Engineer: The target is the alkaline-shock protein from Eubacteriales.

Target sequence: MSGKFDNSRGNVKIANSVIAKIAGYAATSCYGVVGMATSGGKDGIAKLLKREMMDRGVKVKLGENGIDISLYIIVEYGTNINAIGEVIRSSVKYKVEEMSGLNVNTVDVNVEGIRVN

Starting nanobody: QLQLVESGGGLVQAGGSMRLSCAASGSISGKLMGWHRQAPGKQRELVAAIIADYPFYDDSVKGRFTISRDNTKNTVYLQMNSLKVEDTAVYYCARLILTINGYKPYWGQGTQVTVSS

A model of the two together, with the target as the first chain:
């Protein structure tokens, strides 16, 4: 980028990261959520993300009608997944809208793994 | 309408440290705040941003710079350690408003940082 303007891509990356961090924080504050997850390496097993990297378990898409969020989580064994999913969607939508000022269209919750104590 | 005034810039030796301050005319609580820099002949680029307690950094400064805020003083800080000659720039504090295309910055007046070898 030798003198060409390309700040719009950097601005989108930052906006996505801010939203992803807010969403990850909200999701991990919900009862029954162990943390955010990403795909494992070569074996494809989901890995529990460290707290400082939890935004890597969130996909954010900015569109003309607002934000679409996909969450990838690990839950505790014995958690009612249907009930927790609704709580997560509501909490994430509320917190992201509150902190970003943008509308959230969808929050999709993907359970990547279950942790057994 | 939020007015931003940067201070703390000046001349520093390579390897040295410096702290920039950004005083806001009103509340910064809950707002996305950031630091940009502009080297001579280059575009203004984002260095760091913060919302609540969540910092974000450009890769070129990660590990060397720390953004923080004091909501009671309506002040944003940029602690710059291990300074390099390429960090020489005018540093601008900004209010960043998230949009569907990234963010819109609202600038302060800037403070010069000069790193000498």
């Amino acid at each position: 980028m030798s003198g060409k303007f390309d700040n719009s891509r950097g601005n989108v990356k930052i906006a996505n990261s801010v939203i992803a961090k807010i969403a990850g924080y909200a999701a991990t504050s919900c009862y029954g959520v162990v943390g955010m997850a990403t795909s494992g390496g070569k074996d494809g097993i989901a890995k529990l993300l460290k707290r400082e990297m939890m935004d890597r378990g969130v996909k954010v898409k900015l569109g003309e009608n607002g934000i679409d969020i996909s969450l990838y989580i690990i839950v505790e064994y014995g958690t009612n997944i249907n009930a927790i999913g609704e709580v997560i969607r509501s909490s994430v939508k509320y917190k992201v809208e509150e902190m970003s000022g943008l509308n959230v269209n969808t929050v999709d919750v993907n359970v990547e793994g279950i942790r057994v104590n | 309408q939020l007015q931003l005034v940067e201070s703390g810039g000046g001349l520093v030796q390579a390897g040295g440290s410096m702290r920039l301050s950004c005083a806001a005319s009103g509340s910064i609580s809950g707002k996305l705040m950031g630091w940009h820099r502009q080297a001579p002949g280059k575009q203004r680029e984002l260095v760091a941003a913060i919302i609540a307690d969540y910092p974000f950094y450009d890769d070129s400064v990660k590990g060397r710079f720390t953004i923080s805020r004091d909501n009671t003083k309506n002040t944003v800080y940029l602690q710059m350690n291990s300074l390099k000659v390429e960090d020489t720039a005018v540093y601008y504090c900004a209010r960043l408003i998230l949009t569907i295309n990234g963010y819109k910055p609202y600038w302060g007046q800037g403070t010069q940082v000069t790193v000498s070898s």

Analyst: All structures and outcomes here are computed predictions, untested by experiment.

Engineer: How does the nanobody fare with Tyr54→Asn and Ile100→Phe?

Analyst: It scores far below the starting design, which remains our template, the best design so far. Binder Tyr54, in the CDR2 loop, lies against target Lys21 and Tyr25, while Ile100, in CDR3, only grazes target Leu62, Gly63 and Glu64. The variant has no reliable predicted placement. Losing a ring at 54 or adding bulk at 100 could be responsible.

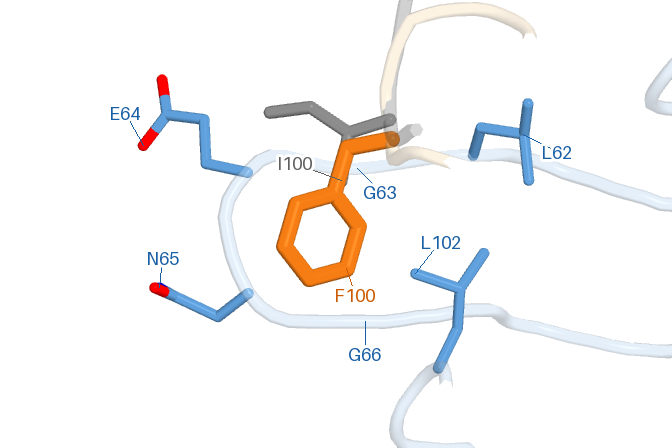
Ile100→Phe, with the old side chain gray, the new one orange and target residues, including Leu62, Gly63 and Glu64, blue. Each close-up shows one of several predicted models, with close polar atoms joined by dashes; a bond that most other predictions lack is treated as absent in the text.

Engineer: What about Tyr54→Gln with Gly102→Tyr?

Analyst: By the model, that is far less likely to bind, and its position on the target is uncertain. Glutamine lacks the flat face that tyrosine offers target Lys21 and Tyr25. Binder Gly102 sits close to target Asn11, Val12 and Ala15, where a large ring may not fit. The trial cannot separate these explanations.

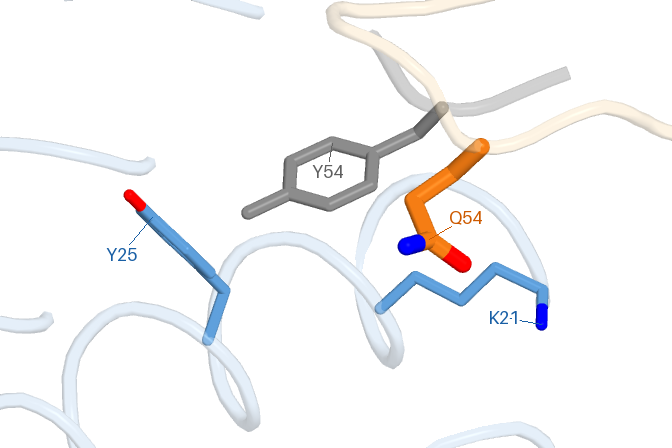
Tyr54→Gln beside target Lys21 and Tyr25.

Engineer: And Leu98→Val with Ile100→Thr, both in CDR3?

Analyst: The pair scores far below the template. Binder Leu98 rests on target Ala15 and Ser100. Valine shortens that side chain, and threonine makes position 100 more polar, so the loop may lose useful hydrophobic surface. With no trustworthy model of the complex, neither edit can be singled out.

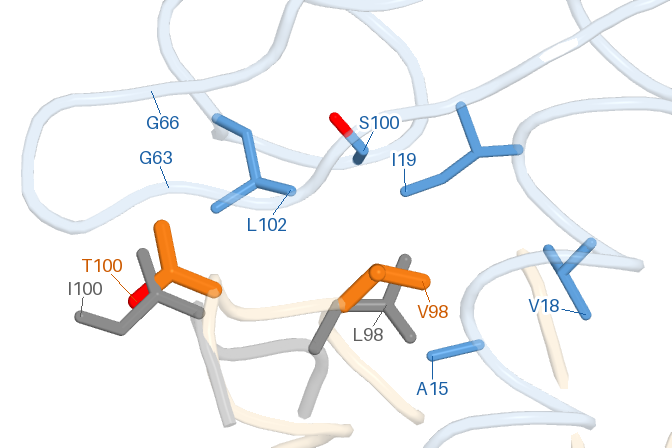
Leu98→Val and Ile100→Thr near target Ala15, Gly63 and Ser100.

Engineer: What happens with Gly30→Asn and Tyr54→Phe?

Analyst: This design scores above the template and replaces it. In CDR1, Asn30 settles against target Met99, which glycine hardly reaches. Phe54 keeps the contacts with target Lys21 and Tyr25 and adds target Met54. A ring without a hydroxyl plausibly suits a patch made of methionine, tyrosine and the carbon chain of lysine, though either edit could supply the gain.

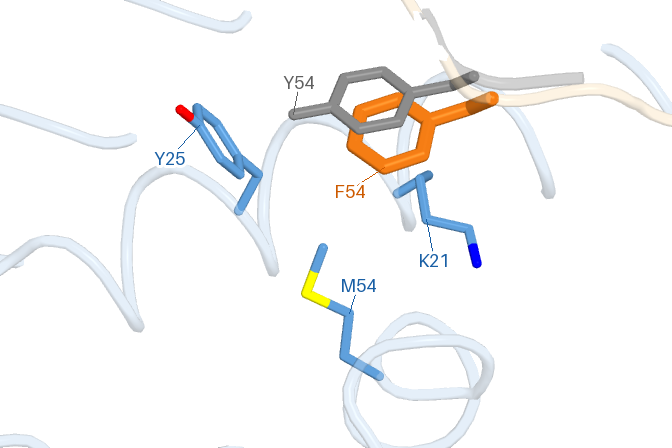
Tyr54→Phe with target Lys21, Tyr25 and Met54.

Engineer: How about Ala52→Leu, Leu98→Val and Tyr103→Phe together?

Analyst: The model rates this more likely to bind, so all three are carried forward. Leu52 reaches target Tyr25 and Met99, where alanine makes no lasting contact. Val98 retains target Ile19 and Leu102 but lets go of Ala15 and Ser100. Phe103 gives up tyrosine's hydrogen bond to target Asn11, lies against target Asn11, Ile14 and Ala15, and forms a backbone hydrogen bond with target Asp6.

The binder also shifts. Its framework His36 now hydrogen-bonds to target Asp6, Leu46 meets target Asn11, and Asp53 forms a salt bridge with target Arg51. The benefit may come from this whole rearrangement.

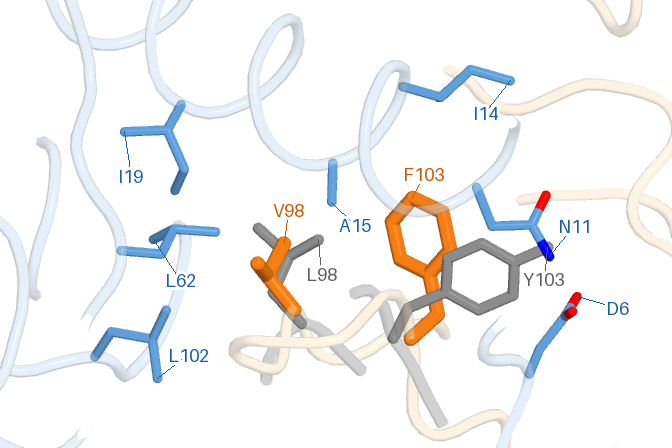
Leu98→Val and Tyr103→Phe among target Asp6, Asn11, Ile14, Ile19 and Leu102.

Engineer: What do Phe54→Tyr, Val98→Ile and Phe103→Tyr do?

Analyst: They score far below the template. Tyr54 loses target Tyr25, and Ile98 trades target Leu102 for Ala15 and Val18. Tyr103 recovers the hydrogen bond to target Asn11 but loses the backbone bond to target Asp6. The binder moves, undoing the recent gains at its His36, Leu46 and Asp53. Small additions to these side chains seem enough, in combination, to unseat it.

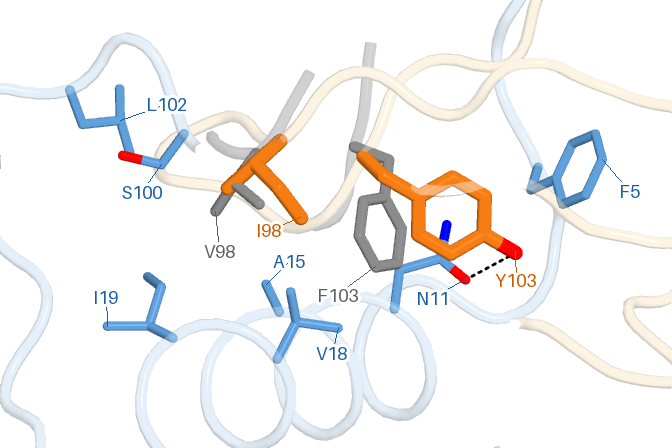
Val98→Ile and Phe103→Tyr with target Phe5, Asn11, Ala15, Val18 and Ile19.

Engineer: Where do Asp58→Tyr and Lys104→Arg leave the design?

Analyst: It scores about level with the template, which is kept. Unlike aspartate, Tyr58 engages the target, hydrogen-bonding to its Asn11 and leaning on its Ile14. However, Arg104 loses lysine's contact with target Phe5, and as the binder shifts, its His36, Leu46 and Thr99 part from target Asp6, Asn11 and Phe5, respectively. Gains and losses appear to cancel.

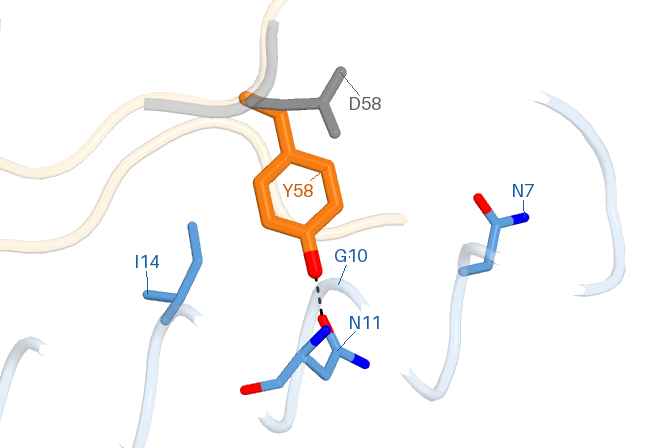
Asp58→Tyr beside target Asn11 and Ile14.

Engineer: And Asp53→Phe with Tyr57→Arg?

Analyst: That makes binding less likely, by the model. Phe53 lies against target Tyr25 and Arg51 but cannot form aspartate's salt bridge, and Arg57 loses a faint contact with target Ile14. Binder Phe54 also leaves target Arg51, Thr99 leaves target Phe5, and Pro105 loses a backbone bond to target Gly3. The added ring apparently does not make up for all this.

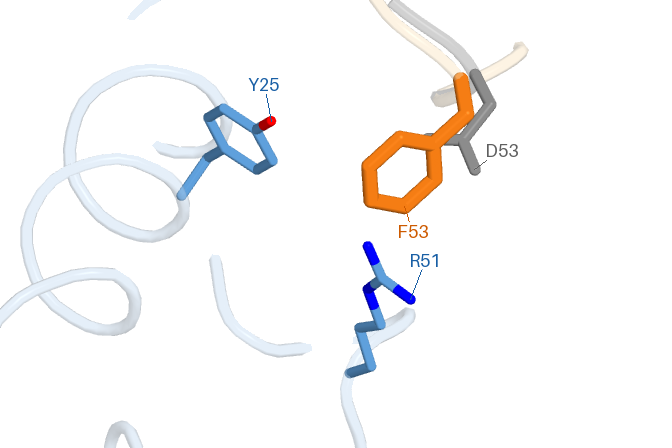
Asp53→Phe with target Tyr25 and Arg51.

Engineer: What comes of Tyr57→Phe and Thr99→Ile?

Analyst: The pair scores above the template, and both edits stay. Their own contacts hardly change: residue 57 still brushes target Ile14, and residue 99 still meets target Phe5, whose ring may prefer isoleucine to polar threonine. Nearby, binder Val98 gains a backbone hydrogen bond with target Gly101, Ile100 moves from target Gly63 to Leu102, and Asn101 eases off target Asn7. A better-seated CDR3 is a plausible reason, but neither edit is tested alone.

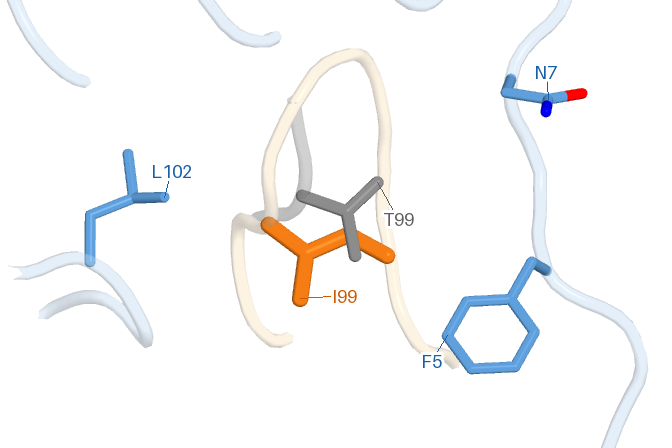
Thr99→Ile near target Phe5, Asn7 and Leu102.

Engineer: How do Asp53→Glu, Ile99→Thr and Ile100→Thr compare?

Analyst: They score below the template. Glu53 preserves the salt bridge with target Arg51, and Thr99 still touches target Phe5. But Thr100 slips off target Leu102, Val98 loses its bond to target Gly101, and Phe54 leaves target Arg51. The more polar loop may sit less well, despite added contacts with target Ser100 and Asn7.

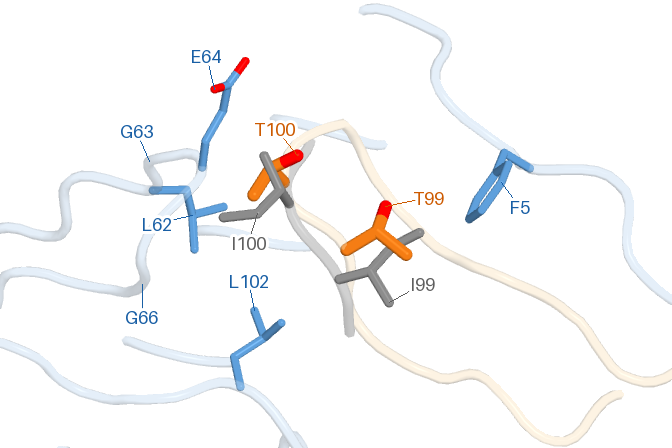
Ile99→Thr and Ile100→Thr with target Phe5, Leu62, Gly63 and Leu102.

Engineer: What about Leu32→Met, Ile97→Leu and Asn101→Ser?

Analyst: Binding becomes far less likely in the model, which finds no dependable arrangement. In the template, Leu32 sits on target Val18, Ile97 skims target Ser100 and Gly101, and Asn101 lies loosely by target Asp6, Asn7, Val12 and Leu62. These contacts do not explain so large a drop from such mild edits.

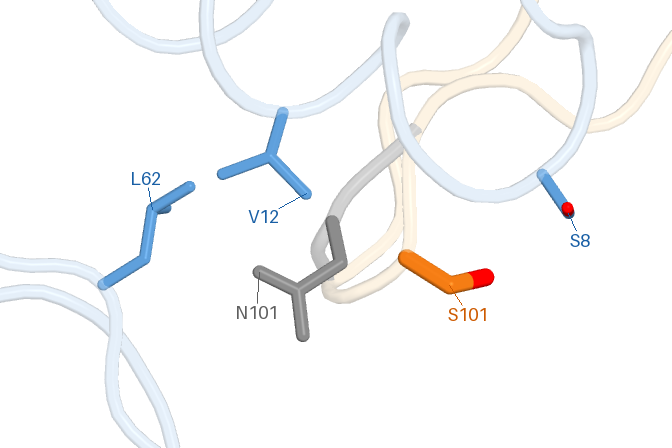
Asn101→Ser near target Ser8, Val12 and Leu62.

Engineer: Suppose the edits are Ile97→Val, Asn101→Phe and Gly102→Arg.

Analyst: Then the design scores far below the template. Val97 stays peripheral, while Phe101 makes fuller contact with target Val12 and Leu62, and Arg102 reaches target Phe5. Meanwhile, the backbone bond from binder Val98 switches from target Gly101 to Ser100, and Ile100 loses target Leu102. Accommodating the big side chains, without glycine's flexibility, may pull the loop out of register.

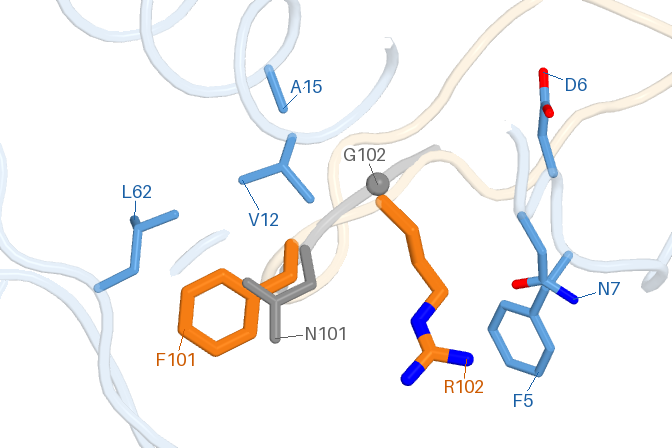
Asn101→Phe and Gly102→Arg with target Phe5, Val12 and Leu62.

Engineer: And leucine at two positions, Val98→Leu and Phe103→Leu?

Analyst: The result scores below the template. Leu98 adds target Ala15, Ser100 and Leu102 to its contacts but loses the backbone bond to target Gly101. Leu103 keeps the bond to target Asp6 yet no longer reaches target Ile14. Wider contact at 98 seems not to compensate for the missing bond and ring.

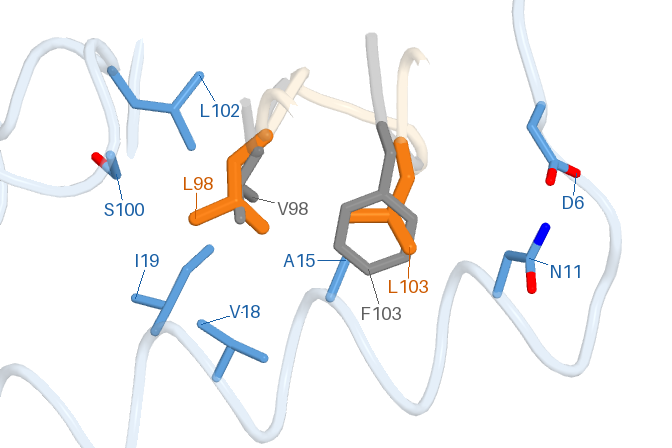
Val98→Leu and Phe103→Leu among target Asp6, Asn11, Ala15, Val18 and Ile19.

Engineer: What is the effect of Val98→Tyr, Ile100→Thr and Phe103→Lys?

Analyst: By the model, the variant is far less likely to bind. Lys103 holds none of phenylalanine's contacts with target Asp6, Asn11, Ile14 and Ala15, and Thr100 leaves target Leu102. Tyr98 abandons target Val18 and Ile19 for Phe5 and Leu102, with its backbone now bonding to target Ser100. The binder shifts, shedding framework and CDR2 contacts too. Charge at 103 and bulk at 98 probably suit this largely nonpolar helix face poorly.

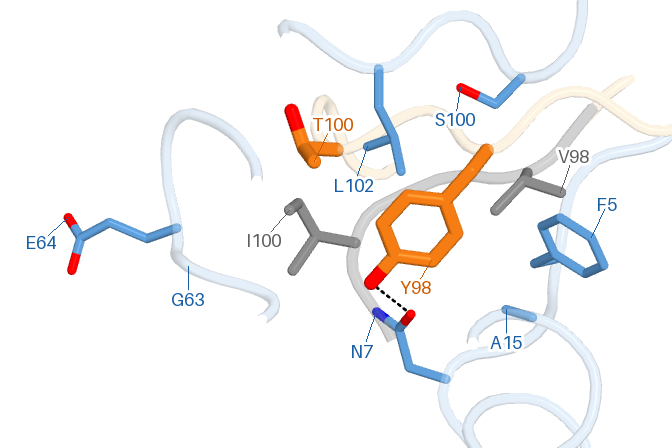
Val98→Tyr and Ile100→Thr near target Phe5, Ser100 and Leu102.

Engineer: How does the trial with Leu32→Lys, Phe56→Thr and Phe57→Tyr go?

Analyst: It scores far below the template, and no credible complex emerges. Binder Phe56 normally spans target Ile14, Ser17, Val18 and Lys21, while Leu32 also covers target Val18. Threonine is probably too small for that span, and lysine would bring a charge to a hydrophobic spot. Tyr57 restores a hydroxyl at the edge of the interface.

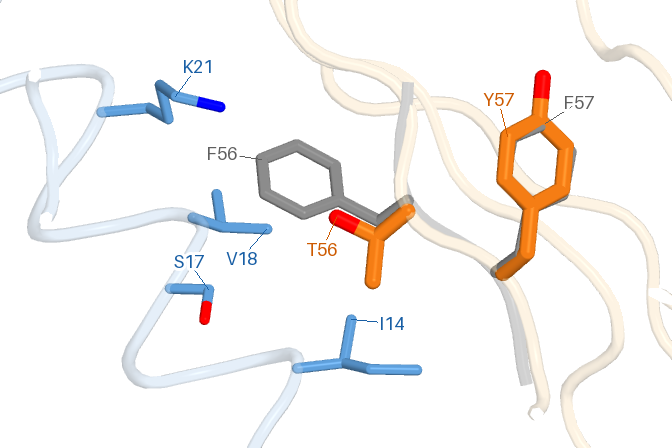
Phe56→Thr and Phe57→Tyr, overlaid on the template's pose, with target Ile14, Ser17, Val18 and Lys21.

Engineer: What about Asp53→Gly and Ile99→Trp?

Analyst: The model finds that less likely to bind. Glycine removes the salt bridge to target Arg51, and Trp99 rests on target Gly101 instead of Phe5. Binder Ile100 slides from target Leu102 to Gly63, while Ile97 and Val98 pick up target Ser100. The lost charge pair, the displaced loop or both could account for it.

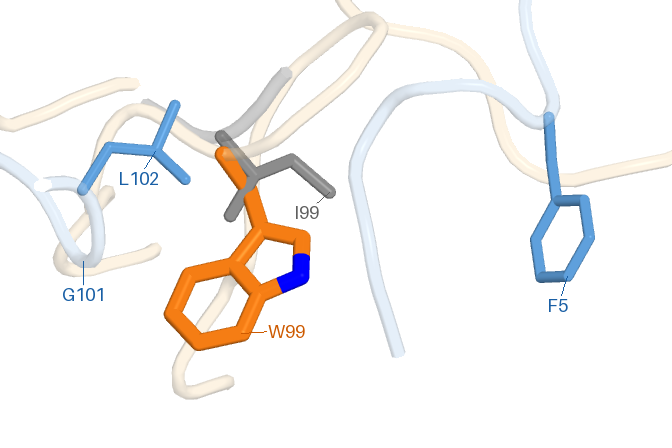
Ile99→Trp with target Phe5, Gly101 and Leu102.

Engineer: And Asp53→Ser, Phe56→Ile and Gly102→Leu?

Analyst: That set scores far below the template, with a placement too uncertain to read contacts from. Serine has no charge to offer target Arg51, isoleucine lacks the ring that spans target Ile14 to Lys21, and leucine may crowd the loop near target Asp6, Asn7 and Ala15. Any of these could contribute.

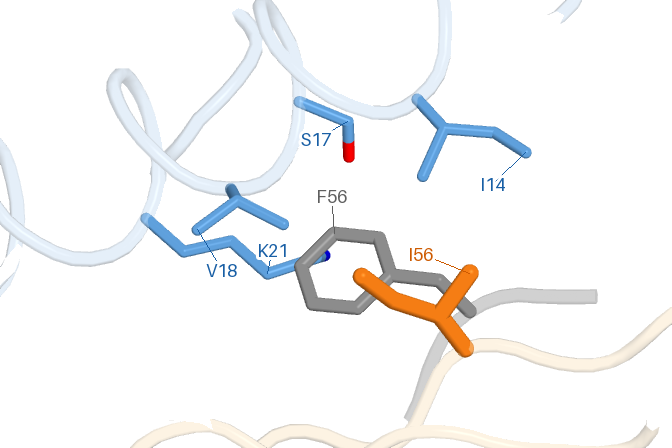
Phe56→Ile beside target Ile14, Ser17, Val18 and Lys21.

Engineer: What do Leu32→Ile and Asp53→Arg give?

Analyst: They give a design that scores below the template. Ile32 still meets target Val18, but Arg53 puts a positive charge beside target Arg51, and repulsion is a likely cost. The binder shifts: its Ile51 and Phe103 gain target Val18, while Phe54 loses target Arg51 and CDR3 loses its links to target Gly101 and Leu102.

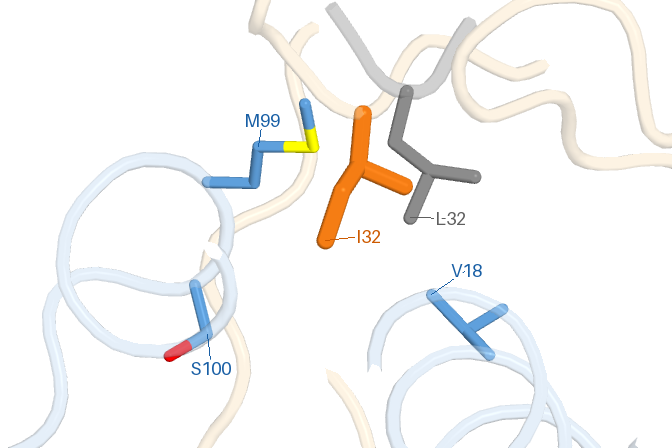
Leu32→Ile near target Val18, Met99 and Ser100.

Engineer: How about Ile51→Val, Phe57→Tyr and Ile100→Val?

Analyst: This is less likely to bind, by the model. Val51 keeps target Ile22 and Met99, and Tyr57 still only grazes target Ile14. Val100, though, lies on target Gly63 rather than Leu102. Binder Asn30 loses target Met99, and Val98 gains target Ser100 but loses its bond to target Gly101. The shorter side chains may support their neighbours less well.

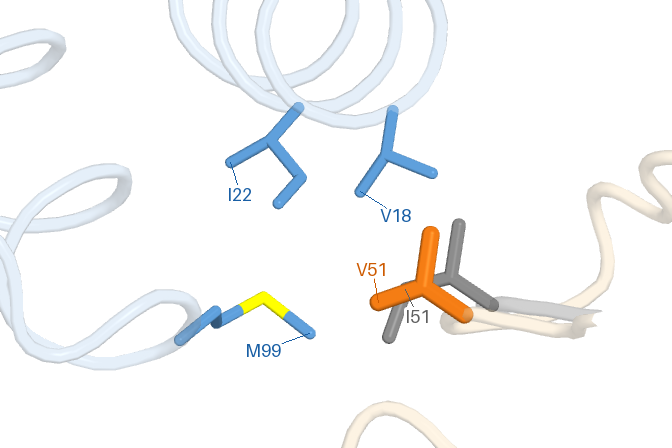
Ile51→Val with target Val18, Ile22 and Met99.

Engineer: Which design is best overall?

Analyst: The template carrying Gly30→Asn, Ala52→Leu, Tyr54→Phe, Tyr57→Phe, Leu98→Val, Thr99→Ile and Tyr103→Phe. It scores far above the start, and its interface is predicted with confidence.

Final sequence: QLQLVESGGGLVQAGGSMRLSCAASGSISNKLMGWHRQAPGKQRELVAAIILDFPFFDDSVKGRFTISRDNTKNTVYLQMNSLKVEDTAVYYCARLIVIINGFKPYWGQGTQVTVSS

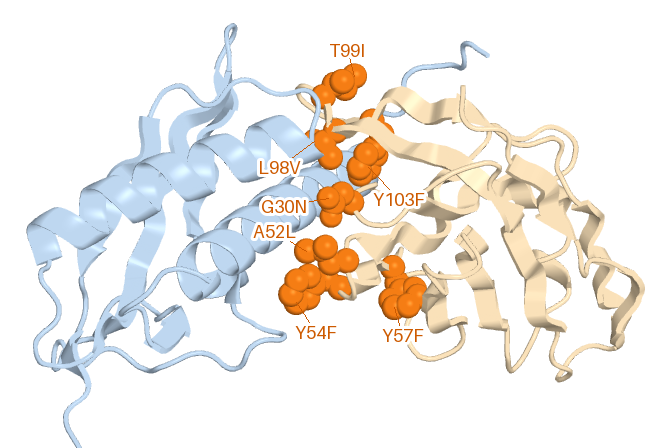
The final complex, with the target pale blue, the binder pale orange and side chains that differ from the start as orange spheres.

Engineer: So what does this target want from a binder?

Analyst: The predictions favor hydrophobic cover for the target's helical face from Ile14 to Tyr25, along with its Met99. Binder phenylalanines at 54, 56 and 103 provide the broad surfaces, with aliphatic Leu32, Ile51, Leu52 and compact Val98 filling in around them. They also favor an acidic residue at binder 53, facing target Arg51, and isoleucines at 99 and 100, against target Phe5 and Leu102. CDR3 appears best seated when the backbones of 98 and 103 bond to target Gly101 and Asp6.

They disfavor designs that drop the rings at binder 54, 56 or 103, put a positive charge at 32, 53 or 103, shrink Ile100, or add bulky side chains from 98 to 102. Because the edits come in groups, each preference is an inference. Across the trials, new contacts tend not to help when they displace the salt bridge or those backbone bonds.